Designing a nanobody against a DUF1476 protein

The target is a DUF1476 domain-containing protein from Roseobacteraceae.

Target sequence: MSVLKQRKQSMETKFARDGELEFHARIRAFRSLAAWARSENGGTSADEEAFVKALIREDMRQPGDEAALAVARDHLGGLVEDARLRAKLEEFTRDARSAAMLAKAS

Starting nanobody, numbered sequentially along the chain: QVQLVESGGGLVQAGASLRLSCAASGSPFSSSTGHSGWYRQAPGKQRELVAAIRLNNGRSNYADSVKGRFTISRDRAKNMVYLQMNSLKPEDTAVYYCNFRRLENGRRYISWGQGTQVTVSS

Predicted complex (target, then binder):
């Protein structure tokens, strides 16, 4: 009983910790996407911040890449092709997850 | 509510020019995050982007098929967006739609016009 309870509590702590790391990696990816989008649209730092907030809000309502792409598509308004936008989101997601994995190992 | 009305379409011969206009009513094009674009749809095809413009700084993008022939521009004071179409080809035949998009307080807004027909005969 004690060993089984400790294993259950350890698994629950790991899931909570992994969830925090995954969320922070997602936010990092969104900030990278927003910085890149600013280089493409010539917007201000205020526009960049608003885009990050919109990405986070939509991710909380409906997680997944298609929801994030819908927000990004409207933010960029046709200035960037959809295929390139998807590729950038995937790139920044990979980079953010890699950074989170390195921080976890250290 | 933003209402968009396209005008300037018509029937022309190949090689001719047309200028499309998109007039906005209701909320004007004053948004710092606003974008406008021209899209077209030929019979039996999906609607495709022709040109897009960020309204506050004029940055623009074009479909490869129209680069060098079409120019998007805007007049923010008059709430107008234009598409100058030069060297028209039969494959440019379509209904042309303008749109307006903005992102405000995390909400996405999009409006479409009802379209204007452009027909290019050989």
């Amino acid at each position: 009983m004690s060993v089984l309870k400790q294993r259950k509590q350890s698994m629950e702590t790991k899931f909570a910790r992994d969830g925090e790391l995954e969320f922070h990696a997602r936010i990092r990816a969104f900030r990278s996407l927003a910085a890149w989008a600013r280089s493409e649209n010539g917007g201000t730092s205020a526009d960049e911040e608003a885009f990050v907030k919109a990405l986070i809000r939509e991710d909380m309502r409906q997680p997944g890449d298609e929801a994030a792409l819908a927000v990004a598509r409207d933010h960029l308004g046709g200035l960037v092709e959809d295929a390139r936008l998807r590729a950038k989101l995937e790139e920044f997601t990979r980079d953010a997850r890699s950074a989170a994995m390195l921080a976890k190992a250290s | 509510q933003v209402q968009l009305v396209e005008s300037g379409g018509g029937l022309v011969q190949a090689g001719a020019s047309l200028r499309l206009s998109c007039a906005a009513s209701g909320s004007p094009f004053s948004s710092s995050t606003g974008h406008s674009g021209w899209y077209r749809q030929a019979p039996g095809k999906q609607r495709e982007l022709v040109a897009a413009i960020r309204l506050n700084n004029g940055r623009s993008n074009y479909a490869d098929s129209v680069k060098g022939r079409f120019t998007i521009s805007r007049d923010r004071a008059k709430n107008m967006v234009y598409l100058q179409m030069n060297s028209l080809k039969p494959e440019d035949t379509a209904v042309y739609y303008c749109n307006f998009r903005r992102l405000e307080n995390g909400r996405r807004y999009i409006s479409w016009g009802q379209g204007t027909q452009v027909t290019v005969s050989s």

Every structure here is a computer model, and every effect on binding is predicted from those models rather than measured.

1. What does Asn105Thr do in the nanobody's CDR3? Prediction: Binding stays about the same. Asn105 only grazes target Arg57, whereas the threonine forms a backbone hydrogen bond to it. That bond seems to add little, and the starting design remains the current lead.

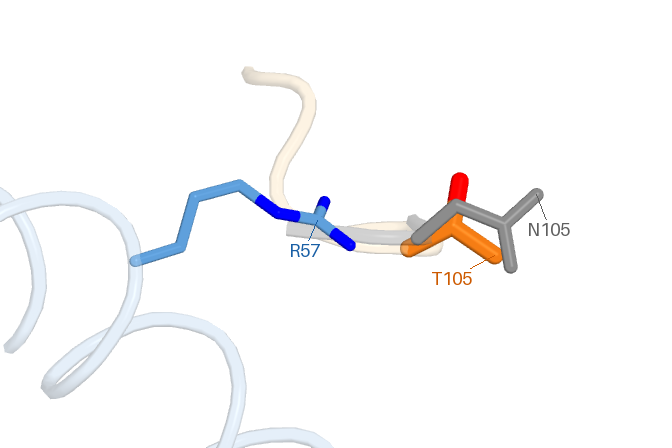
Asn105Thr beside target Arg57, with the old side chain in gray, the new one in orange and target residues in blue. In every panel, a dashed line is a polar contact in that particular model; the text follows the consensus of the predictions, so the two can differ.

2. How does Thr33Asn + Glu104Thr, in CDR1 and CDR3, compare? Prediction: The pair makes no appreciable difference to binding. Asn33 rests against target Asp47, which Thr33 only brushes, while neither residue at 104 keeps a steady hold on the target. Both replacements are set aside.

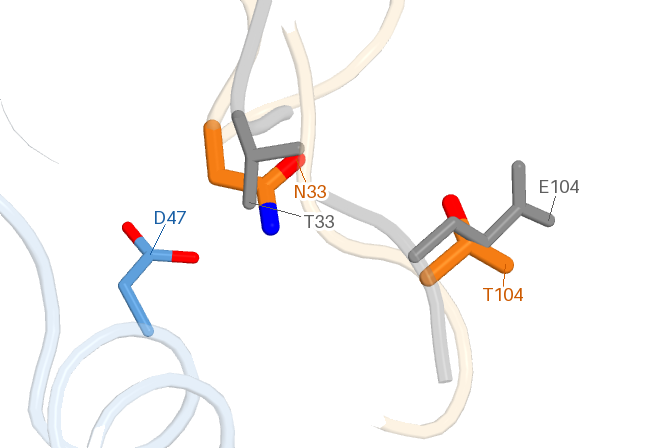
Thr33Asn + Glu104Thr, with target Asp47.

3. What follows from Leu103Asn in CDR3? Prediction: Binding is essentially unchanged. Leu103 lies against target Phe51, Ala54 and His75, but the polar asparagine only skims Asp74 and His75. Nanobody Arg108 also leaves target Ala70. The leucine is kept, though its packing apparently contributes little.

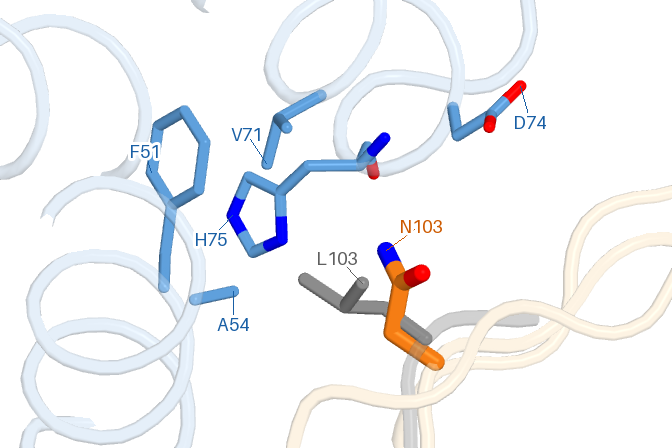
Leu103Asn among target Phe51, Ala54, Val71, Asp74 and His75.

4. Does Pro28Ile + Asn105Glu alter binding? Prediction: The candidate is about level with the current lead. Position 28, in CDR1, has no lasting target contact with either residue, and Glu105 gives up the asparagine's faint touch on target Arg57. Nanobody His35 gains a hydrogen bond to the backbone of target His75, without evident benefit. Neither replacement is kept.

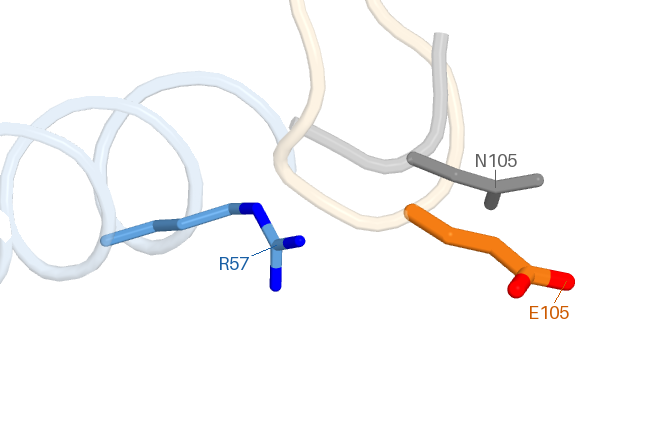
Asn105Glu, with target Arg57.

5. What about Thr33Val alone? Prediction: This replacement is expected to diminish binding. Valine, like threonine, hardly reaches target Asp47. Nanobody His35 gains a hydrogen bond to the target's His75 backbone, and nanobody Arg108 loses contact with target Ala70. Exchanging a hydroxyl for a methyl may be unfavorable near an acidic group, so Thr33 stays.

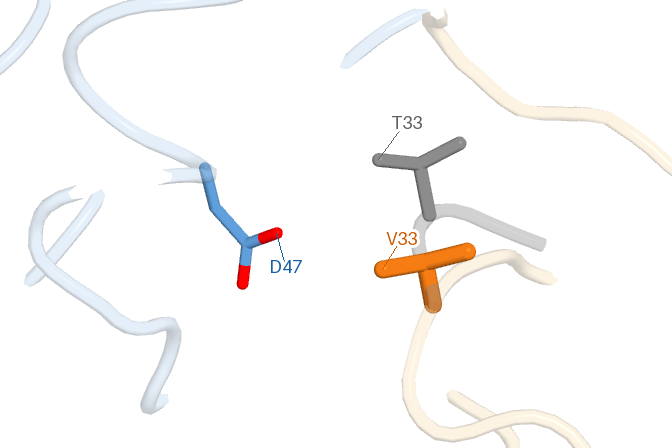
Thr33Val beside target Asp47.

6. How does Thr33Leu + Arg59Ser fare? Prediction: Binding is sharply diminished, and the model cannot place the nanobody reliably. In the current lead, CDR2 Arg59 hydrogen-bonds to the backbone of target Ser39 and Glu40 and lies against Asn41 and Gly42, at the end of a helix. Serine is probably too short to do this, but a greasy Leu33 near target Asp47 could also be responsible. The pair is dropped.

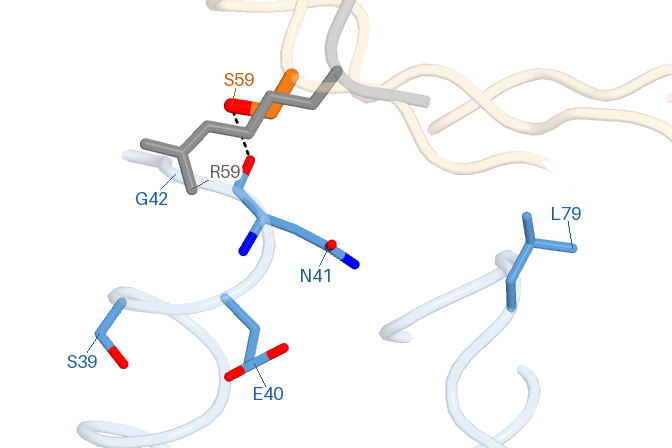
Arg59Ser, with target Ser39, Glu40, Asn41, Gly42 and Leu79.

7. What is the effect of Thr33Asn + Gly34Ser in CDR1? Prediction: Together they are expected to boost binding. Where threonine only grazes target Asp47, Asn33 sits against it and hydrogen-bonds to both the backbone and side chain of target His75. Position 34 has no steady contact before or after, and nanobody Arg108 slips off target Val71. An amide, able to donate and accept hydrogen bonds, plausibly suits this polar spot. However, Asn33 brings no gain in candidate 2, so Ser34 may help by shaping the loop. This candidate becomes the current lead.

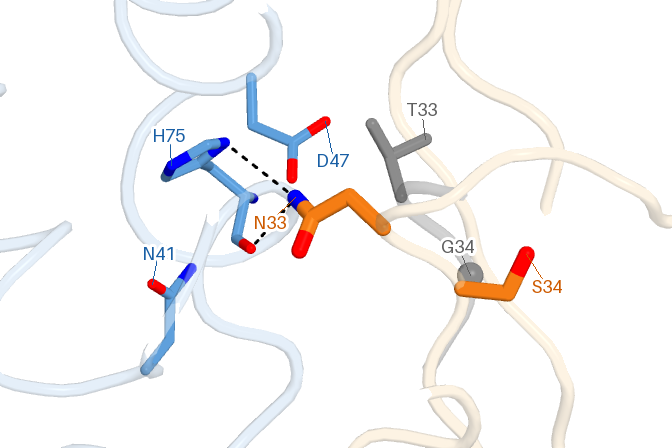
Thr33Asn + Gly34Ser near target Asn41, Asp47 and His75.

8. What happens with Asn61Pro in CDR2? Prediction: Binding falls steeply, with no dependable bound arrangement. Asn61 hydrogen-bonds to the backbone of target Gly78 and nestles against Leu79 in the same loop. Proline cannot donate a hydrogen bond and may also distort the nanobody's strand, either of which could explain the loss. Asn61 is retained.

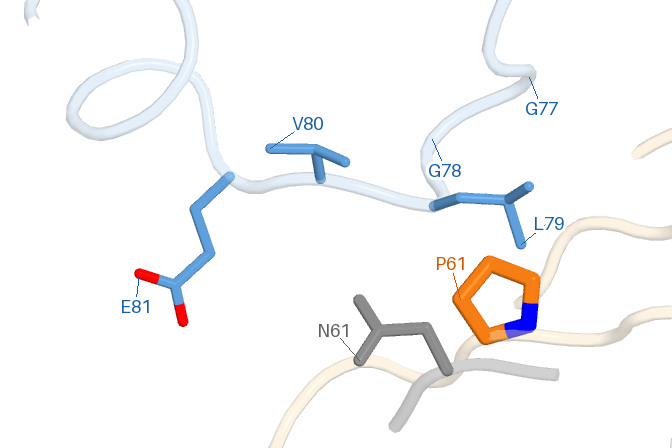
Asn61Pro beside the target loop from Gly77 to Glu81.

9. Does Leu103Ile + Arg107His in CDR3 make a difference? Prediction: Binding holds roughly steady. Leu103 now packs only against target Ala54, while isoleucine also reaches Ala50, Phe51, Asp74 and His75. Either residue at 107 just brushes target Arg57. Nanobody Asn33 adds a hydrogen bond to target Asn41, and nanobody Arg108 trades its packing against target Asp74 for a salt bridge to Glu58 and a hydrogen bond to the Ala70 backbone. The extra contacts yield no clear gain, so the current lead stands.

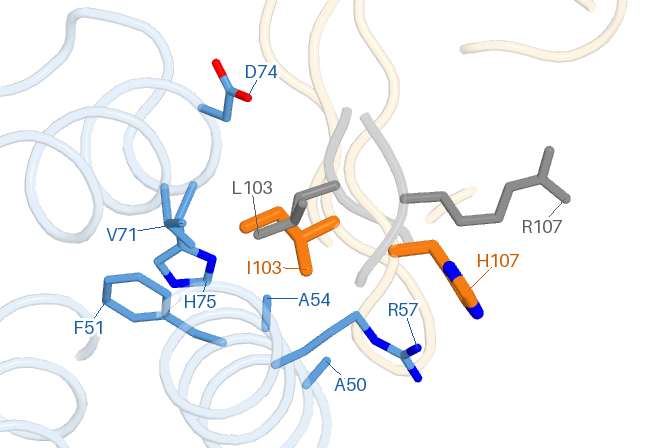
Leu103Ile + Arg107His, with target residues including Phe51, Ala54, Arg57 and His75.

10. What does Asn105Glu do on its own? Prediction: It leaves binding much as it is. Both residues make a backbone hydrogen bond to target Arg57, and the new negative charge forms no salt bridge. The replacement is not carried forward.

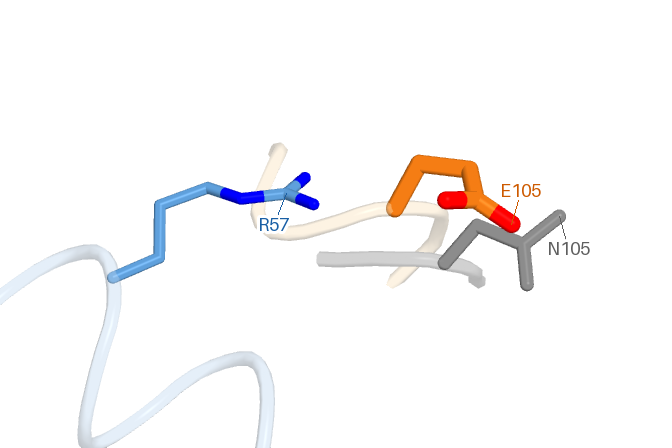
Asn105Glu next to target Arg57.

11. How does His35Phe + Asn105Ala, in CDR1 and CDR3, turn out? Prediction: The pair is expected to diminish binding severely. Phe35 keeps the histidine's packing against target Leu76, Gly77 and Leu79 and adds His75, while Ala105 loses the backbone bond to target Arg57. Nanobody Asn33 releases the target's His75 backbone and nanobody Leu103 leaves target Ala54, although nanobody Asn61 gains a bond to the target's Leu79 backbone. Since position 105 tolerates other replacements, the likelier cause is a larger, nonpolar ring at 35 beside target backbone groups. The candidate cannot separate the two effects, and both replacements are discarded.

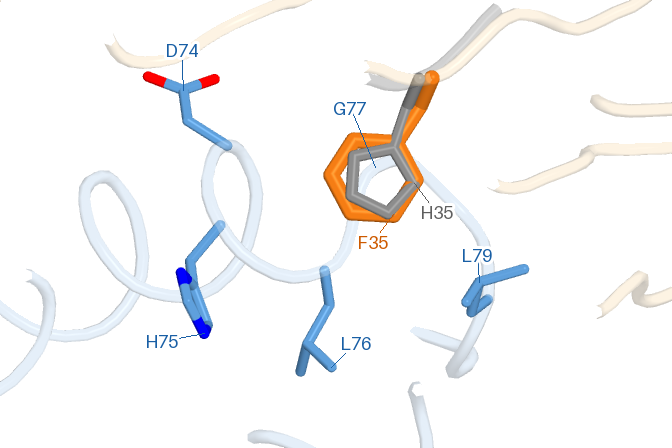
His35Phe, with target Asp74, His75, Leu76, Gly77 and Leu79.

12. What comes of Arg102Leu + Leu103Phe in CDR3? Prediction: A boost in binding is expected. Leu103 touches just target Ala54, whereas phenylalanine spreads across Phe51, Ala54, Val71, Asp74 and His75, on two helices. Neither residue at 102 engages the target steadily. Nanobody Arg108 shifts its packing from target Asp74 to Val71, and nanobody Asn33 loses its bond to the target's His75 backbone. A broad aromatic ring may fill this largely nonpolar patch better than leucine, isoleucine or asparagine, though an indirect contribution from Leu102 remains possible. Both replacements enter the current lead.

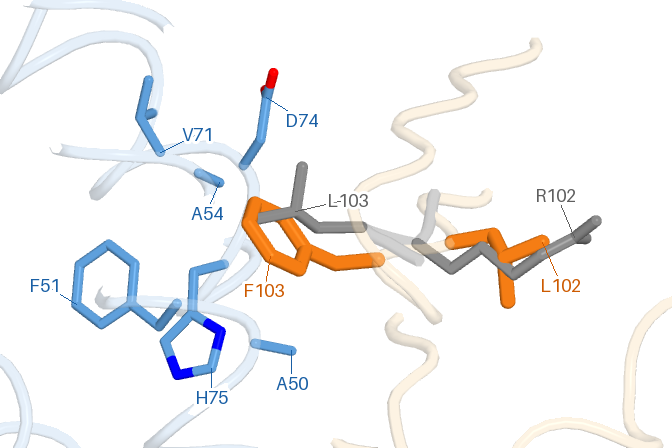
Arg102Leu + Leu103Phe, with target Ala50, Phe51, Ala54, Val71, Asp74 and His75.

13. Where does Phe103Ile + Gly106Ala leave the design? Prediction: Binding is diminished. Isoleucine keeps target Ala54 and His75 and adds Ala50, but gives up Phe51, Val71 and Asp74. Ala106 reaches target Lys53, where glycine has no steady contact. Nanobody Asn33 gains hydrogen bonds to target Asn41 and the His75 backbone, but nanobody His35 loses its bond to the target's Leu76 backbone and nanobody Arg54 leaves target Leu79. Nanobody Arg107 also approaches the like-charged target Arg57. Losing the ring is a plausible cause, as is restricting the loop by removing glycine. The current lead is unchanged.

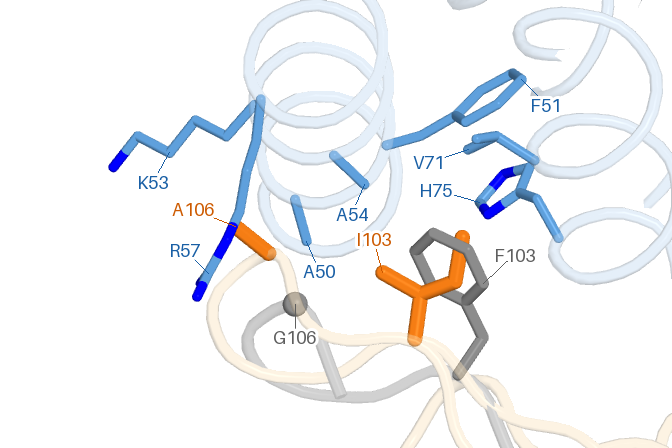
Phe103Ile + Gly106Ala, with target residues including Phe51, Lys53, Ala54, Val71 and His75.

14. What does Glu104Thr do by itself in CDR3? Prediction: It is expected to diminish binding. Neither side chain holds a steady target contact. Nanobody Asn33 even regains its bond to the target's His75 backbone, and nanobody Arg108 its packing against target Asp74, so the contacts do not explain the loss. A similar cost might mask a benefit from Asn33 in candidate 2, though the background differs. Glu104 stays.

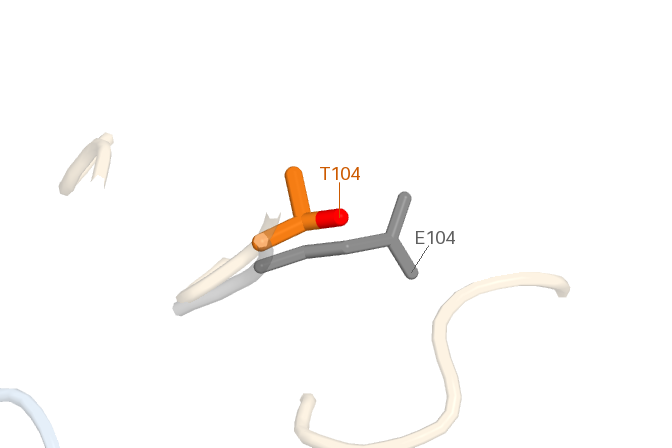
Glu104Thr, with no target residue close enough to be drawn.

15. How does CDR2 respond to Ala52Leu + Ser60Gly? Prediction: Binding drops drastically, and no trustworthy complex emerges. In the current lead, Ala52 sits against target Gly78, while Ser60 only grazes target Leu79. Leucine may be too bulky for such a close approach to the target's backbone, or glycine may loosen the nanobody's strand. Neither is adopted.

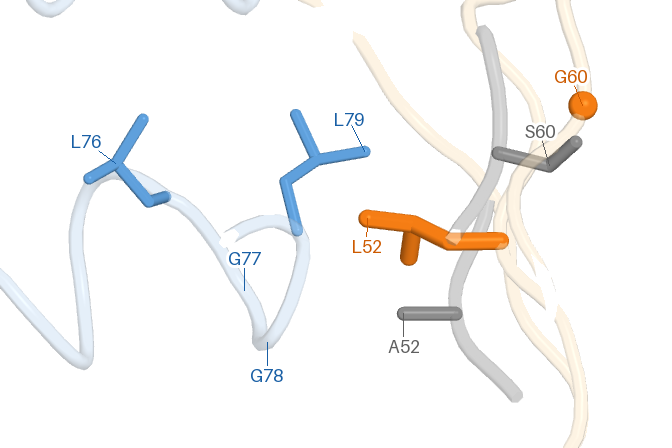
Ala52Leu + Ser60Gly, with target Leu76, Gly77, Gly78 and Leu79.

16. What does Asn105Glu do alongside Leu102 and Phe103? Prediction: Here it is expected to boost binding. Asn105 has no steady contact in this background, while glutamate lies against target Lys53 and forms a salt bridge with it. The same replacement makes no salt bridge and brings no gain in candidates 4 and 10, suggesting that the altered CDR3 now positions the acid within reach of the lysine. This candidate becomes the current lead.

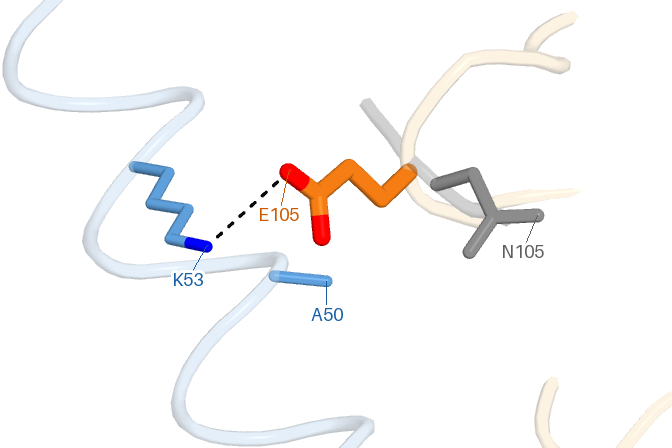
Asn105Glu, with target Ala50 and Lys53.

The best design overall is candidate 16, carrying Thr33Asn + Gly34Ser + Arg102Leu + Leu103Phe + Asn105Glu. Its interface is modelled with confidence, and it is predicted to bind far better than the starting nanobody.

Final sequence: QVQLVESGGGLVQAGASLRLSCAASGSPFSSSNSHSGWYRQAPGKQRELVAAIRLNNGRSNYADSVKGRFTISRDRAKNMVYLQMNSLKPEDTAVYYCNFRLFEEGRRYISWGQGTQVTVSS

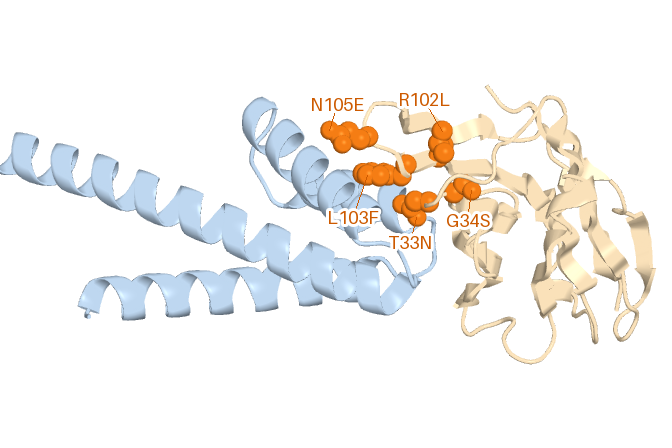
The whole final complex, with the target in pale blue, the nanobody in pale orange and side chains that differ from the start as orange spheres.

What does this target want from a binder? On its helices, the predictions favor an aromatic ring at nanobody position 103, covering target Phe51, Ala54, Val71 and His75. With Leu102 and Phe103 present, they also favor an acid at 105 to pair with target Lys53. The design keeps positive charges opposite the target's acids, with nanobody Arg101 and Arg108 at Asp74 and nanobody Arg54 at Asp47, although none of these is tested by replacement.

Elsewhere, the models favor polar side chains, many of them bonding to the target's backbone. Nanobody Asn33, accompanied by Ser34, bonds to target His75. Nanobody His35 and Asn61 hold the target stretch from Leu76 to Leu79, while nanobody Asn57 and Arg59 hold target Ser39 to Asn41. A small Ala52 lets the nanobody sit close to target Gly78.

The predictions argue against valine at nanobody position 33, proline at 61 and threonine at 104. They also caution against bulky nonpolar residues at 33, 35 or 52 and a short side chain at 59, though that evidence comes only from paired replacements. Additional contacts alone do not guarantee better predicted binding, and a replacement that is neutral in one design can help once its neighbors change.